# Questions at an antitoxin's surface: changing a small binder one step at a time

What is the target? It is a HicB-like antitoxin domain-containing protein from *Treponema vincentii*, possibly only one domain of it. HicB antitoxins are known for neutralising toxin partners.

Target sequence: MRKMTYLAVFEPVGNGAYSIYFPNVLGCVSYGKNFQEAQAMAQEALELHIYGLEKDGDELPVENFSDIQVEAGDIVCAITIYPDVVKKQMDNRRVRTNCTIPYHLKRKAEAQGINFSQVLETALEELCS

What does the binder look like at the start? It is a 63-residue minibinder built from helices, and it serves as the first parent sequence.

Starting binder sequence: MSEEEKEELLDLFEKLIEKYPDEIKEASIAQAKMFKRFLKSGEISPKAAKNFLEAFMKRLKKR

Co-folded model of the target and the binder:
Amino acid sequence: MRKMTYLAVFEPVGNGAYSIYFPNVLGCVSYGKNFQEAQAMAQEALELHIYGLEKDGDELPVENFSDIQVEAGDIVCAITIYPDVVKKQMDNRRVRTNCTIPYHLKRKAEAQGINFSQVLETALEELCS
Amino acid sequence: MSEEEKEELLDLFEKLIEKYPDEIKEASIAQAKMFKRFLKSGEISPKAAKNFLEAFMKRLKKR
Repeated sequence: MRKMTYLAVFEPVGNGAYSIYFPNVLGCVSYGKNFQEAQAMAQEALELHIYGLEKDGDELPVENFSDIQVEAGDIVCAITIYPDVVKKQMDNRRVRTNCTIPYHLKRKAEAQGINFSQVLETALEELCS
Repeated sequence: MSEEEKEELLDLFEKLIEKYPDEIKEASIAQAKMFKRFLKSGEISPKAAKNFLEAFMKRLKKR
């Protein structure tokens, strides 16, 4: 299973909140109103950022754990993600799709309590297999 | 970052997202979504803002 680790800098911004950036992942920024939320938000931001870079075919940032400059009170955390898991999660998310069907068919299906989304998903799984 | 600078960036990102909604710019969309979320929080550090702006400018020049 492929994994990536990057350093995040958590900067205190008052009232227990943190602003987050990744020194070696340019453009990946986050925020949390407390440390626990900041940690979760940092991981989500990194996951989405790497997903977007790979989807666009861009170069990935080099994993670098060398000295970084931080201010007093900053916290440095190593954030590890599993890009293949993220990609699978994004591919399996439910998305809205619009369609139309003949009125008489819609009436019959609703009278039988048929779940349109489930029928569509099952049919597509069979057709795309 | 000033309130005026935040508003200018939000307007820019919204216009770019509307004009280029394709997946071809997935990384830029992810960056804009994260930055918009943090601008609305009101507590983005100068270092985080600089980090985002540098990436945004680099991607505009390369794309």

How does it sit? The binder's second and third helices, and the loop between them, face the target. In helix 2, Ala27 lies by the target's Gly52 and Asp56, Gln31 by His49, Phe35 by Val29, and Phe38 by Ser30 and Tyr31. In the loop, Glu43 meets Tyr31, and Ser45 hydrogen-bonds to Glu11 and Ser19. In helix 3, Lys47 pairs with Glu71 and Arg59 with Asp56 and Asp58. Between them, Asn51 hydrogen-bonds to the backbone of Phe22 and Gly27, Phe52 covers Val29, and Glu54 and Ala55 rest on Leu26.

How is a mutation judged? Structures and outcomes alike are computed, not measured: a structure prediction model scores the interface of each variant, and those scores are compared. Whether any of these designs really binds is unknown.

## Leucine in place of Ile44, tyrosine in place of Ala55

Could you kindly advise whether leucine in place of Ile44, in the loop, together with tyrosine in place of Ala55, in helix 3, weakens or strengthens the binder's grip on the target?

Result: It strengthens the grip, by prediction, and the double mutant becomes the parent sequence. Ile44 only grazes the target's Ser19, whereas Leu44 settles on Val29. Ala55 reaches Leu26 alone; Tyr55 covers Leu26, Gly27 and His49. In exchange, Ala27 and Gln31 lose their packing on Gly52 and His49. A likely reason is the larger surface tyrosine offers, though the two mutations are not tested apart.

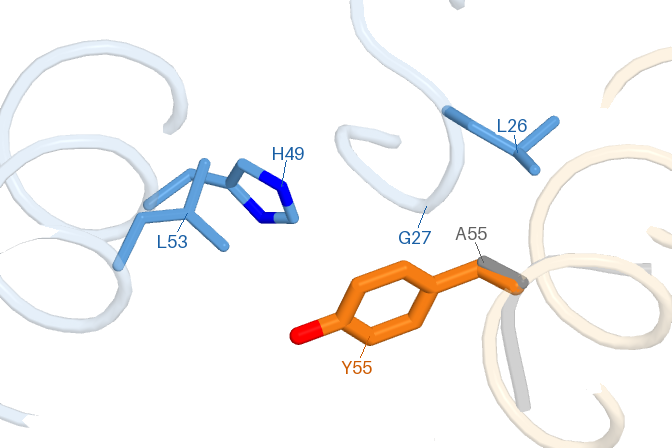
Tyrosine in place of Ala55, with the old side chain in gray, the new one in orange, and the target's Leu26, Gly27, His49 and Leu53 in blue. Each close-up shows one of several predicted models, with close polar atoms joined by dashes; a bond that most other predictions lack is treated as absent in the text.

## Phenylalanine in place of Lys15, lysine in place of Ala27

Assess whether the variant with phenylalanine in place of Lys15, in helix 1, and lysine in place of Ala27, in helix 2, is likely to gain or lose affinity for the target.

Result: Likely neither; the predicted affinity holds, and the parent sequence stays as it is. Position 15 has no steady target contact with either residue. Lys27 comes only lightly against the target's Gly52 and Asp56, while Arg59 loses its salt bridge with that same Asp56. Perhaps one positive charge is simply traded for another. Asn51 also gains packing on Tyr21.

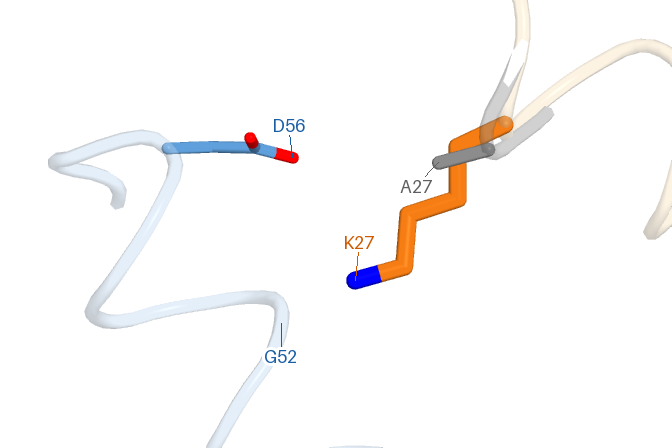
Lysine in place of Ala27, shown with the target's Gly52 and Asp56.

## Lysine in place of Ala27, isoleucine in place of Glu54

State whether lysine in place of Ala27, in helix 2, combined with isoleucine in place of Glu54, in helix 3, is favourable or unfavourable for binding.

Result: Favourable, by prediction, and both mutations are carried forward in the new parent sequence. Lys27 now forms a salt bridge with the target's Asp56. Position 54 packs on Leu26 before and after, but isoleucine is greasy where glutamate is charged, which plausibly suits a leucine better. Ala48 also gains packing on Tyr21. The step does not show how the benefit divides between the two mutations.

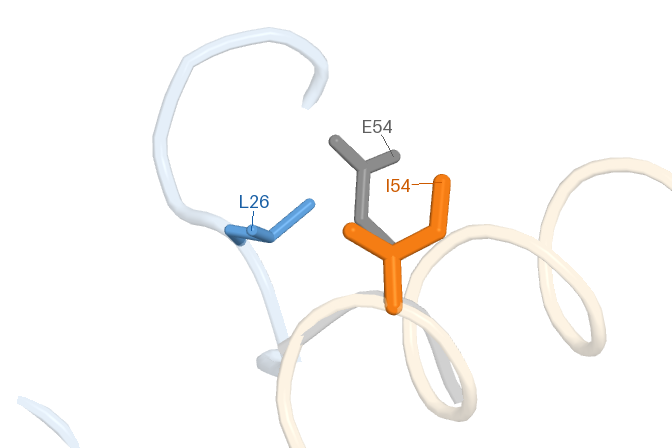
Isoleucine in place of Glu54, shown with the target's Leu26.

## Glutamine in place of Lys27, methionine in place of Leu44

Which better describes the variant with glutamine in place of Lys27, in helix 2, and methionine in place of Leu44, in the loop: a stronger binder than the parent sequence, or a weaker one?

Result: A weaker one, by prediction, so the parent sequence is kept. Gln27 has no steady contact, and the salt bridge with the target's Asp56 is gone. Met44 only skims Ser19 and Val29, where Leu44 packs on Val29. Ala48 loses Tyr21, although Ser45 gains a hydrogen bond to Ser19. Glutamine's lack of charge is a plausible part of the cause, but the methionine may share it.

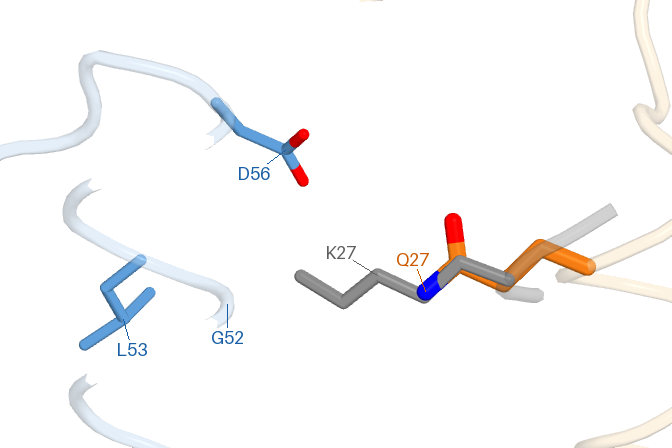
Glutamine in place of Lys27, shown with the target's Gly52, Leu53 and Asp56.

## Tryptophan in place of Met34, methionine in place of Ser45

Is the variant with tryptophan in place of Met34, in helix 2, and methionine in place of Ser45, in the loop, an improvement over the parent sequence for binding the target?

Result: No, it is a predicted step backward, and the parent sequence stands. Some contacts do grow: Trp34 packs on the target's Val29, which Met34 only brushes, and Met45 packs on Glu11, Val13 and Ser19. But Met45 loses the side-chain hydrogen bond to Glu11, and Phe38 loses Ser30 and Tyr31. Methionine's side chain cannot replace a hydroxyl's hydrogen bond, which may explain part of the loss; the tryptophan's share is unknown.

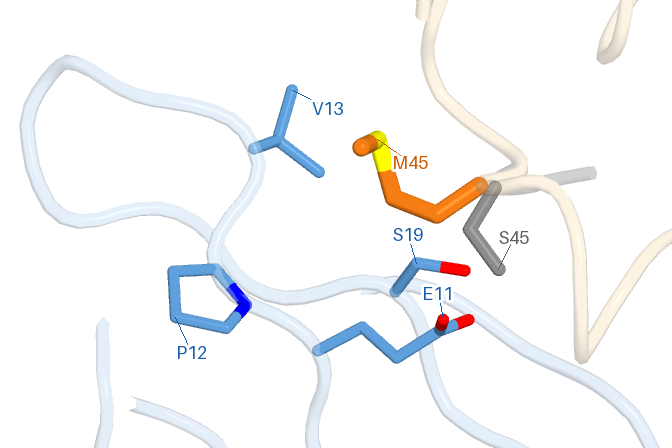
Methionine in place of Ser45, shown with the target's Glu11, Pro12, Val13 and Ser19.

## Glycine in place of Ala48

Could you kindly advise whether glycine in place of Ala48, in helix 3, weakens or strengthens the binder's grip on the target?

Result: It weakens the grip, by prediction, and the parent sequence is retained. Ala48 packs on the target's Tyr21; Gly48 makes only faint contact with Glu11, Tyr21 and Val29. Phe38 also lets go of Tyr31. Gains elsewhere, a backbone hydrogen bond from Glu43 to Ser19 and packing of Asn51 on Tyr21, do not make up for it. With a single mutation, the loss belongs to this position, probably because glycine has no side chain to press on the tyrosine.

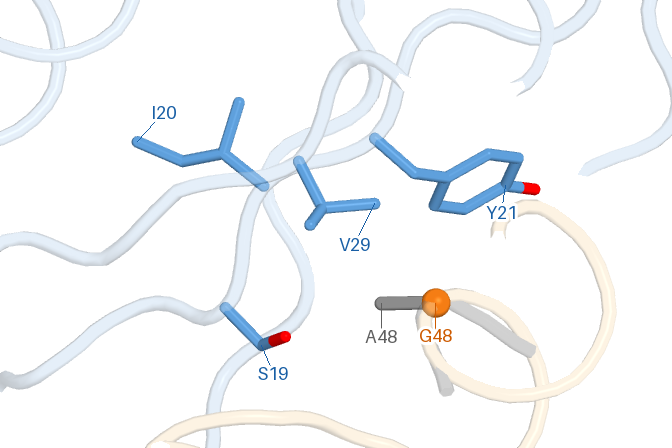
Glycine in place of Ala48, shown with the target's Ser19, Ile20, Tyr21 and Val29.

## Threonine in place of Ser45

Assess whether the variant with threonine in place of Ser45, in the loop, is likely to gain or lose affinity for the target.

Result: Likely neither; the predicted affinity is about the same, and the parent sequence does not change. Thr45 keeps the hydrogen bond and packing on the target's Glu11 and the backbone hydrogen bond to Ser19, and adds packing on Ser19. Lys47, however, loses its packing on Glu11 and its salt bridge with Glu71. Threonine keeps serine's hydroxyl, which fits the conserved bonding at this position.

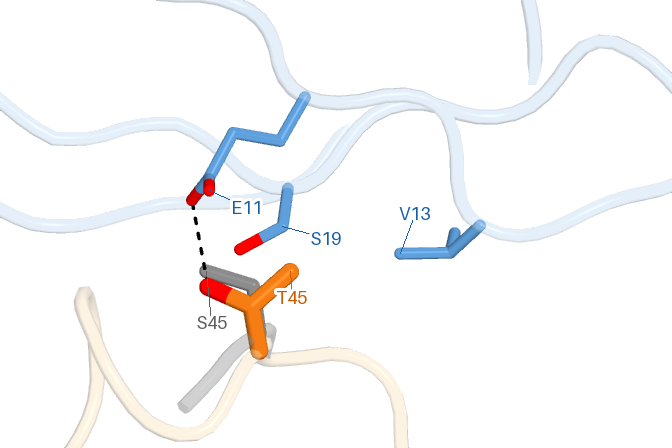
Threonine in place of Ser45, shown with the target's Glu11, Val13 and Ser19.

## Asparagine in place of Lys27, leucine in place of Phe52

State whether asparagine in place of Lys27, in helix 2, together with leucine in place of Phe52, in helix 3, is favourable or unfavourable for binding.

Result: Unfavourable, by prediction; the parent sequence holds its place. Asn27 packs on the target's Gly52 but gives up the salt bridge with Asp56, as an uncharged side chain must. Leu52 touches the same residues as Phe52, Gly27 and Val29. The visible loss is therefore at position 27, yet the smaller leucine cannot be cleared of blame.

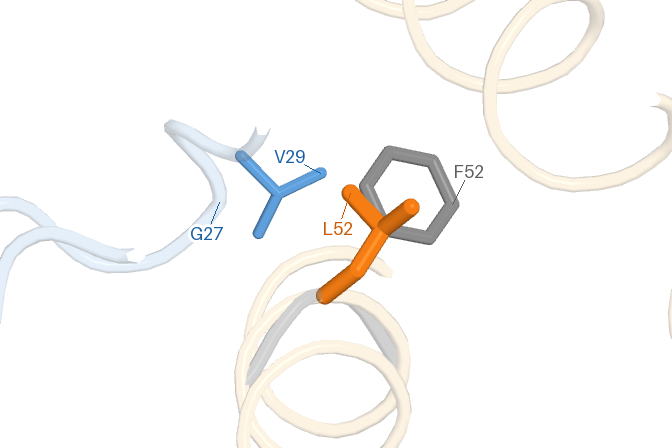
Leucine in place of Phe52, shown with the target's Gly27 and Val29.

## Isoleucine in place of Phe38, phenylalanine in place of Ala48

Which better describes the variant with isoleucine in place of Phe38, in helix 2, and phenylalanine in place of Ala48, in helix 3: a stronger binder than the parent sequence, or a weaker one?

Result: A much weaker one, by prediction, and the parent sequence remains. In the parent sequence, Phe38 packs on the target's Ser30 and Tyr31, and Ala48 on Tyr21. For the variant, the model cannot place the binder reliably, so there are no new contacts to read. Phenylalanine is far bulkier than alanine and may not fit at position 48, but the two mutations cannot be separated.

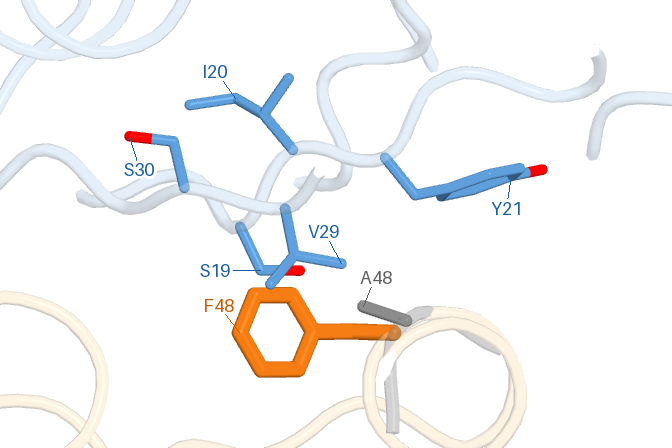
Phenylalanine in place of Ala48, shown with the target's Ser19, Ile20, Tyr21, Val29 and Ser30.

## Lysine in place of Glu43, serine in place of Lys47, histidine in place of Phe52

Is the variant with lysine in place of Glu43, in the loop, and serine in place of Lys47 and histidine in place of Phe52, both in helix 3, an improvement over the parent sequence for binding the target?

Result: No, it is a large predicted step backward, and the parent sequence is unchanged. There, Glu43 packs on the target's Tyr31, Lys47 packs on Glu11 and Tyr21 and pairs with Glu71, and Phe52 covers Gly27 and Val29. With all three replaced, no trustworthy placement emerges. Serine has no charge to offer Glu71, a plausible contributor, but the step cannot apportion the damage.

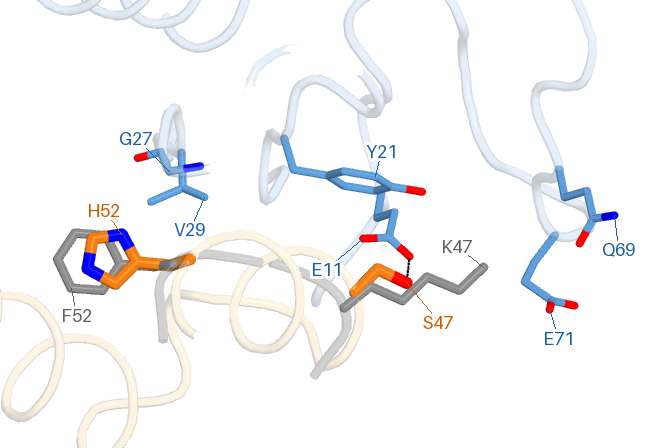
Serine in place of Lys47 and histidine in place of Phe52, shown with the target's Glu11, Tyr21, Gly27, Val29, Gln69 and Glu71.

## Asparagine in place of Ser45

Could you kindly advise whether asparagine in place of Ser45, in the loop, weakens or strengthens the binder's grip on the target?

Result: It weakens the grip, by prediction, and the parent sequence carries on. Asn45 packs on the target's Glu11 and Ser19 and keeps the backbone hydrogen bond to Ser19, but the side-chain hydrogen bond to Glu11 disappears. Phe38 also loses Ser30 and Tyr31. Asparagine is polar yet larger than serine, so size may matter here as well as polarity.

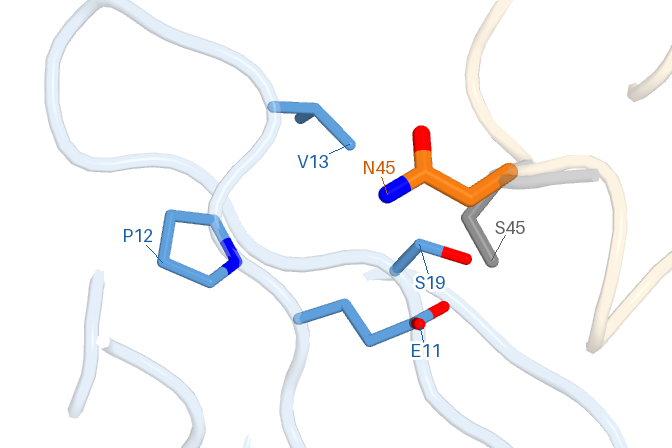
Asparagine in place of Ser45, shown with the target's Glu11, Pro12, Val13 and Ser19.

## Methionine in place of Tyr55

Assess whether the variant with methionine in place of Tyr55, in helix 3, is likely to gain or lose affinity for the target.

Result: Likely to lose affinity, according to the prediction; the parent sequence keeps its tyrosine. Met55 still packs on the target's Leu26 and Gly27 but no longer reaches His49, and Phe38 loses Tyr31. This mutation stands alone, so the loss is its own. Methionine lacks the aromatic ring that tyrosine can lay against histidine, a likely reason.

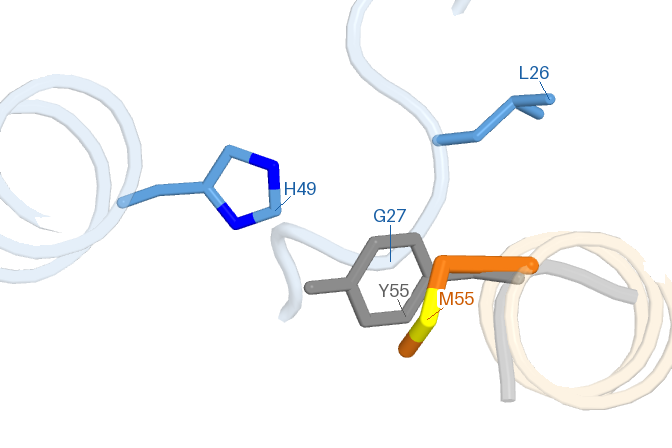
Methionine in place of Tyr55, shown with the target's Leu26, Gly27 and His49.

## Tyrosine in place of Leu44, arginine in place of Lys58

State whether tyrosine in place of Leu44, in the loop, along with arginine in place of Lys58, in helix 3, is favourable or unfavourable for binding.

Result: Unfavourable, by prediction, and the parent sequence is kept. Tyr44 packs on the target's Val29 and adds Ser30, but Arg58 barely meets Leu26, where Lys58 packs. Elsewhere, Lys27 loses its salt bridge with Asp56, and Phe38 loses Ser30 and Tyr31. The bulk of tyrosine may disturb its surroundings, though the arginine could equally be involved.

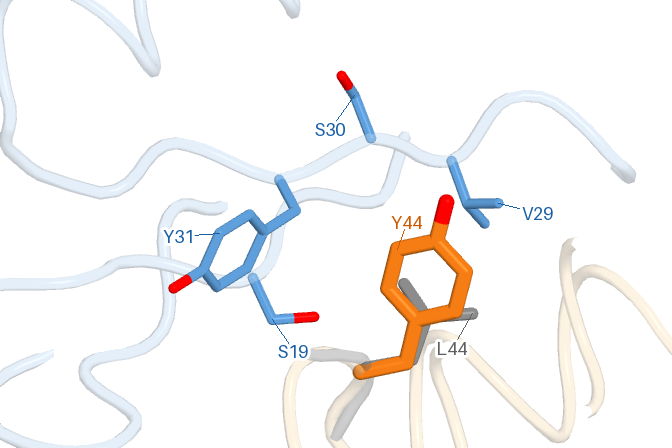
Tyrosine in place of Leu44, shown with the target's Ser19, Val29, Ser30 and Tyr31.

## Methionine in place of Phe38

Which better describes the variant with methionine in place of Phe38, in helix 2: a stronger binder than the parent sequence, or a weaker one?

Result: A much stronger one, by prediction, and it becomes the parent sequence. Phe38 packs on the target's Ser30 and Tyr31; Met38 keeps only Ser30. Meanwhile Glu43 gains a backbone hydrogen bond to Ser19, and Asn51 gains packing on Tyr21. Methionine is more flexible than a rigid ring and may fit more easily, but these contacts only partly explain so large an effect.

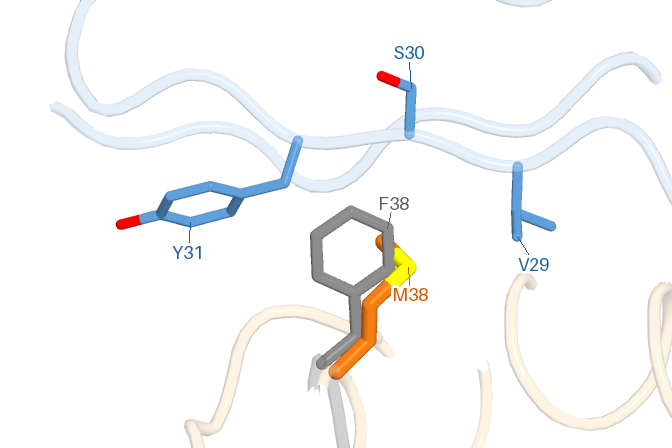
Methionine in place of Phe38, shown with the target's Val29, Ser30 and Tyr31.

## Aspartate in place of Asn51, tyrosine in place of Phe52, valine in place of Tyr55

Is the variant with aspartate in place of Asn51, tyrosine in place of Phe52 and valine in place of Tyr55, all in helix 3, an improvement over the parent sequence for binding the target?

Result: No, it is a large predicted step backward, and the parent sequence stays. Asp51 loses packing on the target's Tyr21 and the hydrogen bond to the backbone of Phe22, keeping the one to Gly27. Tyr52 loses Gly27, and Val55 loses His49. The Lys27 salt bridge and the Glu43 backbone hydrogen bond vanish too, while Phe35 gains Val29 and Ser45 a hydrogen bond to Ser19. Valine is too small to replace tyrosine's reach, one plausible factor among three untested separately.

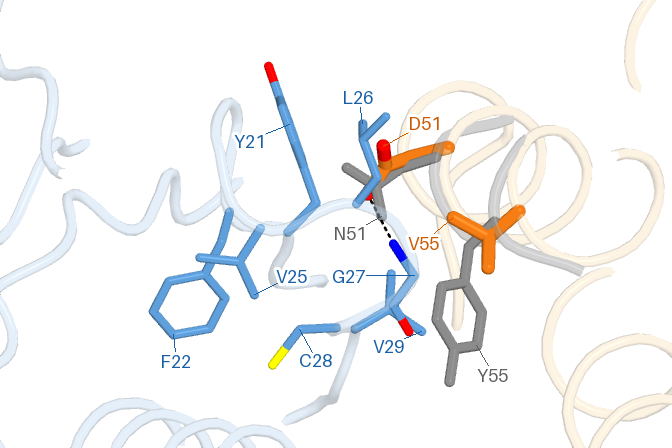
Aspartate in place of Asn51 and valine in place of Tyr55, shown with the target's Tyr21, Phe22, Val25, Leu26, Gly27, Cys28 and Val29.

## Methionine in place of Phe13, serine in place of Lys25, threonine in place of Ser45

Could you kindly advise whether methionine in place of Phe13, in helix 1, serine in place of Lys25, in a loop, and threonine in place of Ser45, in the loop before helix 3, together weaken or strengthen the binder's grip on the target?

Result: They strengthen the grip, by prediction, and all three enter the parent sequence. Positions 13 and 25 have no steady target contact before or after. Thr45 repeats serine's contacts: the hydrogen bond and packing on Glu11, and the backbone hydrogen bond to Ser19. The contacts therefore do not explain the gain, and no one mutation can claim it.

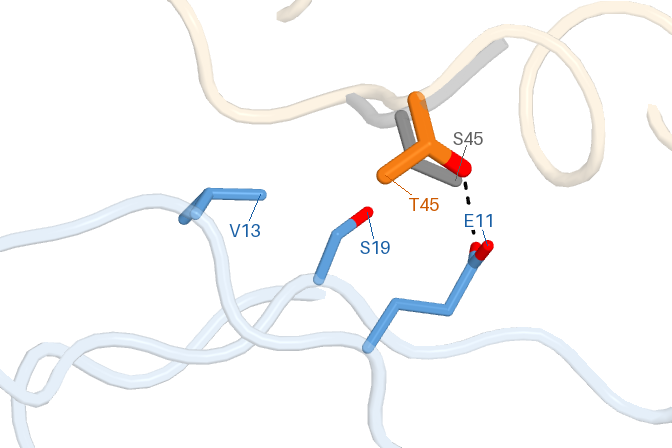
Threonine in place of Ser45, shown with the target's Glu11, Val13 and Ser19.

## Isoleucine in place of Glu43, methionine in place of Arg59

Assess whether the variant with isoleucine in place of Glu43, in the loop, and methionine in place of Arg59, in helix 3, is likely to gain or lose affinity for the target.

Result: Likely to lose affinity, according to the prediction, so the parent sequence is retained. Ile43 keeps both the backbone hydrogen bond to the target's Ser19 and the packing on Tyr31. Met59 gives up the salt bridge with Asp56 and just touches Asp58. Met38 also loses Ser30, and Thr45 its backbone hydrogen bond to Ser19. The lost positive charge at 59 is the likelier cause, though not an isolated one.

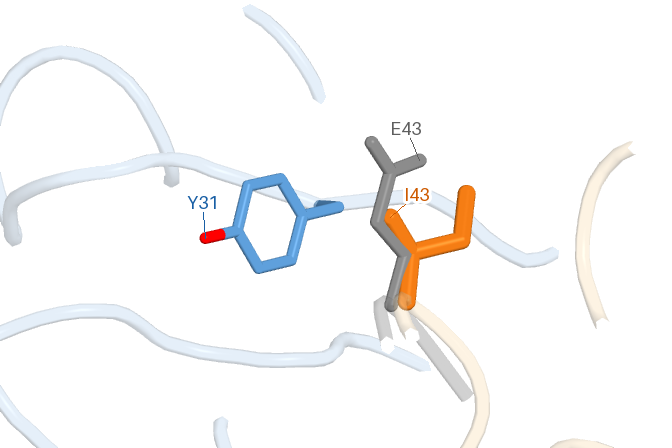
Isoleucine in place of Glu43, shown with the target's Tyr31.

## Proline in place of Glu43, asparagine in place of Ala48

State whether proline in place of Glu43, in the loop, with asparagine in place of Ala48, in helix 3, is favourable or unfavourable for binding.

Result: Strongly unfavourable, by prediction, and the parent sequence stands. In it, Glu43 makes a backbone hydrogen bond to the target's Ser19 and packs on Tyr31, while Ala48 packs on Tyr21. The variant has no dependable predicted placement, so its contacts cannot be read. Asparagine is larger and more polar than alanine, which may suit position 48 poorly, but proline may be just as responsible.

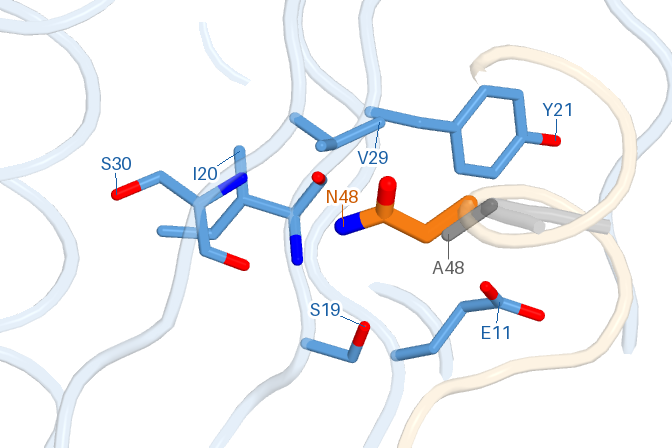
Asparagine in place of Ala48, with the variant laid onto the earlier design's pose, shown with the target's Glu11, Ser19, Ile20, Tyr21, Val29 and Ser30.

## The design that emerges

Which sequence is the overall best? It is the last parent sequence, predicted to be far better than the starting design. It carries Met13, Ser25, Lys27, Met38, Leu44, Thr45, Ile54 and Tyr55.

Final binder sequence: MSEEEKEELLDLMEKLIEKYPDEISEKSIAQAKMFKRMLKSGELTPKAAKNFLIYFMKRLKKR

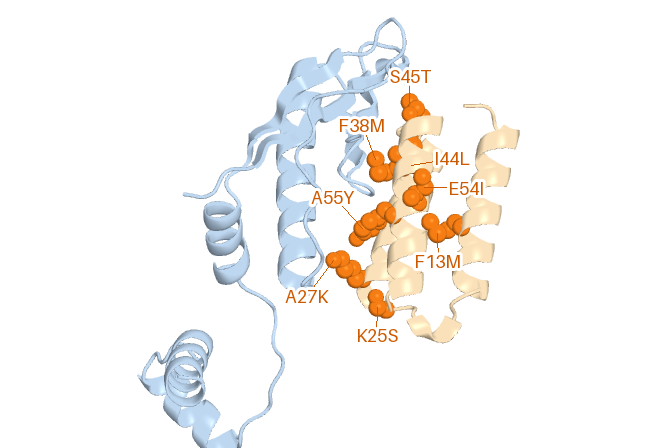
The whole final complex, with the target in pale blue, the binder in pale orange, and the side chains that differ from the start as orange spheres.

## What this target wants from a binder

Which positions carry the interface? The predictions favor a greasy centre ringed by charge. Around the target's Leu26, Gly27 and His49, they favor a broad aromatic at 55: tyrosine beats methionine in a direct test. Isoleucine at 54 suits Leu26, though it arrives alongside Lys27. Phenylalanine at 52 is worth keeping, since leucine, histidine and tyrosine all appear in losing combinations. Asn51, which bonds to the target's backbone, is also best left alone, though aspartate is tried only within a failed trio.

What suits the strands? Position 48, against Tyr21, favors alanine: glycine alone is worse, and phenylalanine and asparagine both sit in badly failing pairs. Position 38 favors methionine over phenylalanine, the clearest single gain. Position 45 favors a small hydroxyl side chain, serine or threonine, near Glu11; asparagine alone is worse. Leucine at 44 looks sound against Val29, with methionine and tyrosine losing only in company.

Where does charge belong? The target's Asp56, Asp58 and Glu71 invite positive side chains: Lys27 and Arg59 for Asp56, Lys62 and Arg63 for Asp58, and Lys47 for Glu71. Removing charge at 27, 47 or 59 always accompanies a predicted loss, but never in isolation, and adding Lys27 without Ile54 brings no gain.

What should be avoided? The predictions advise against bulk or bareness at 48, losing the hydroxyl at 45, and shrinking the aromatic at 55. They also urge caution at Glu43, where every replacement tried belongs to a losing combination. And contacts are not the whole story: one gain comes with none to explain it.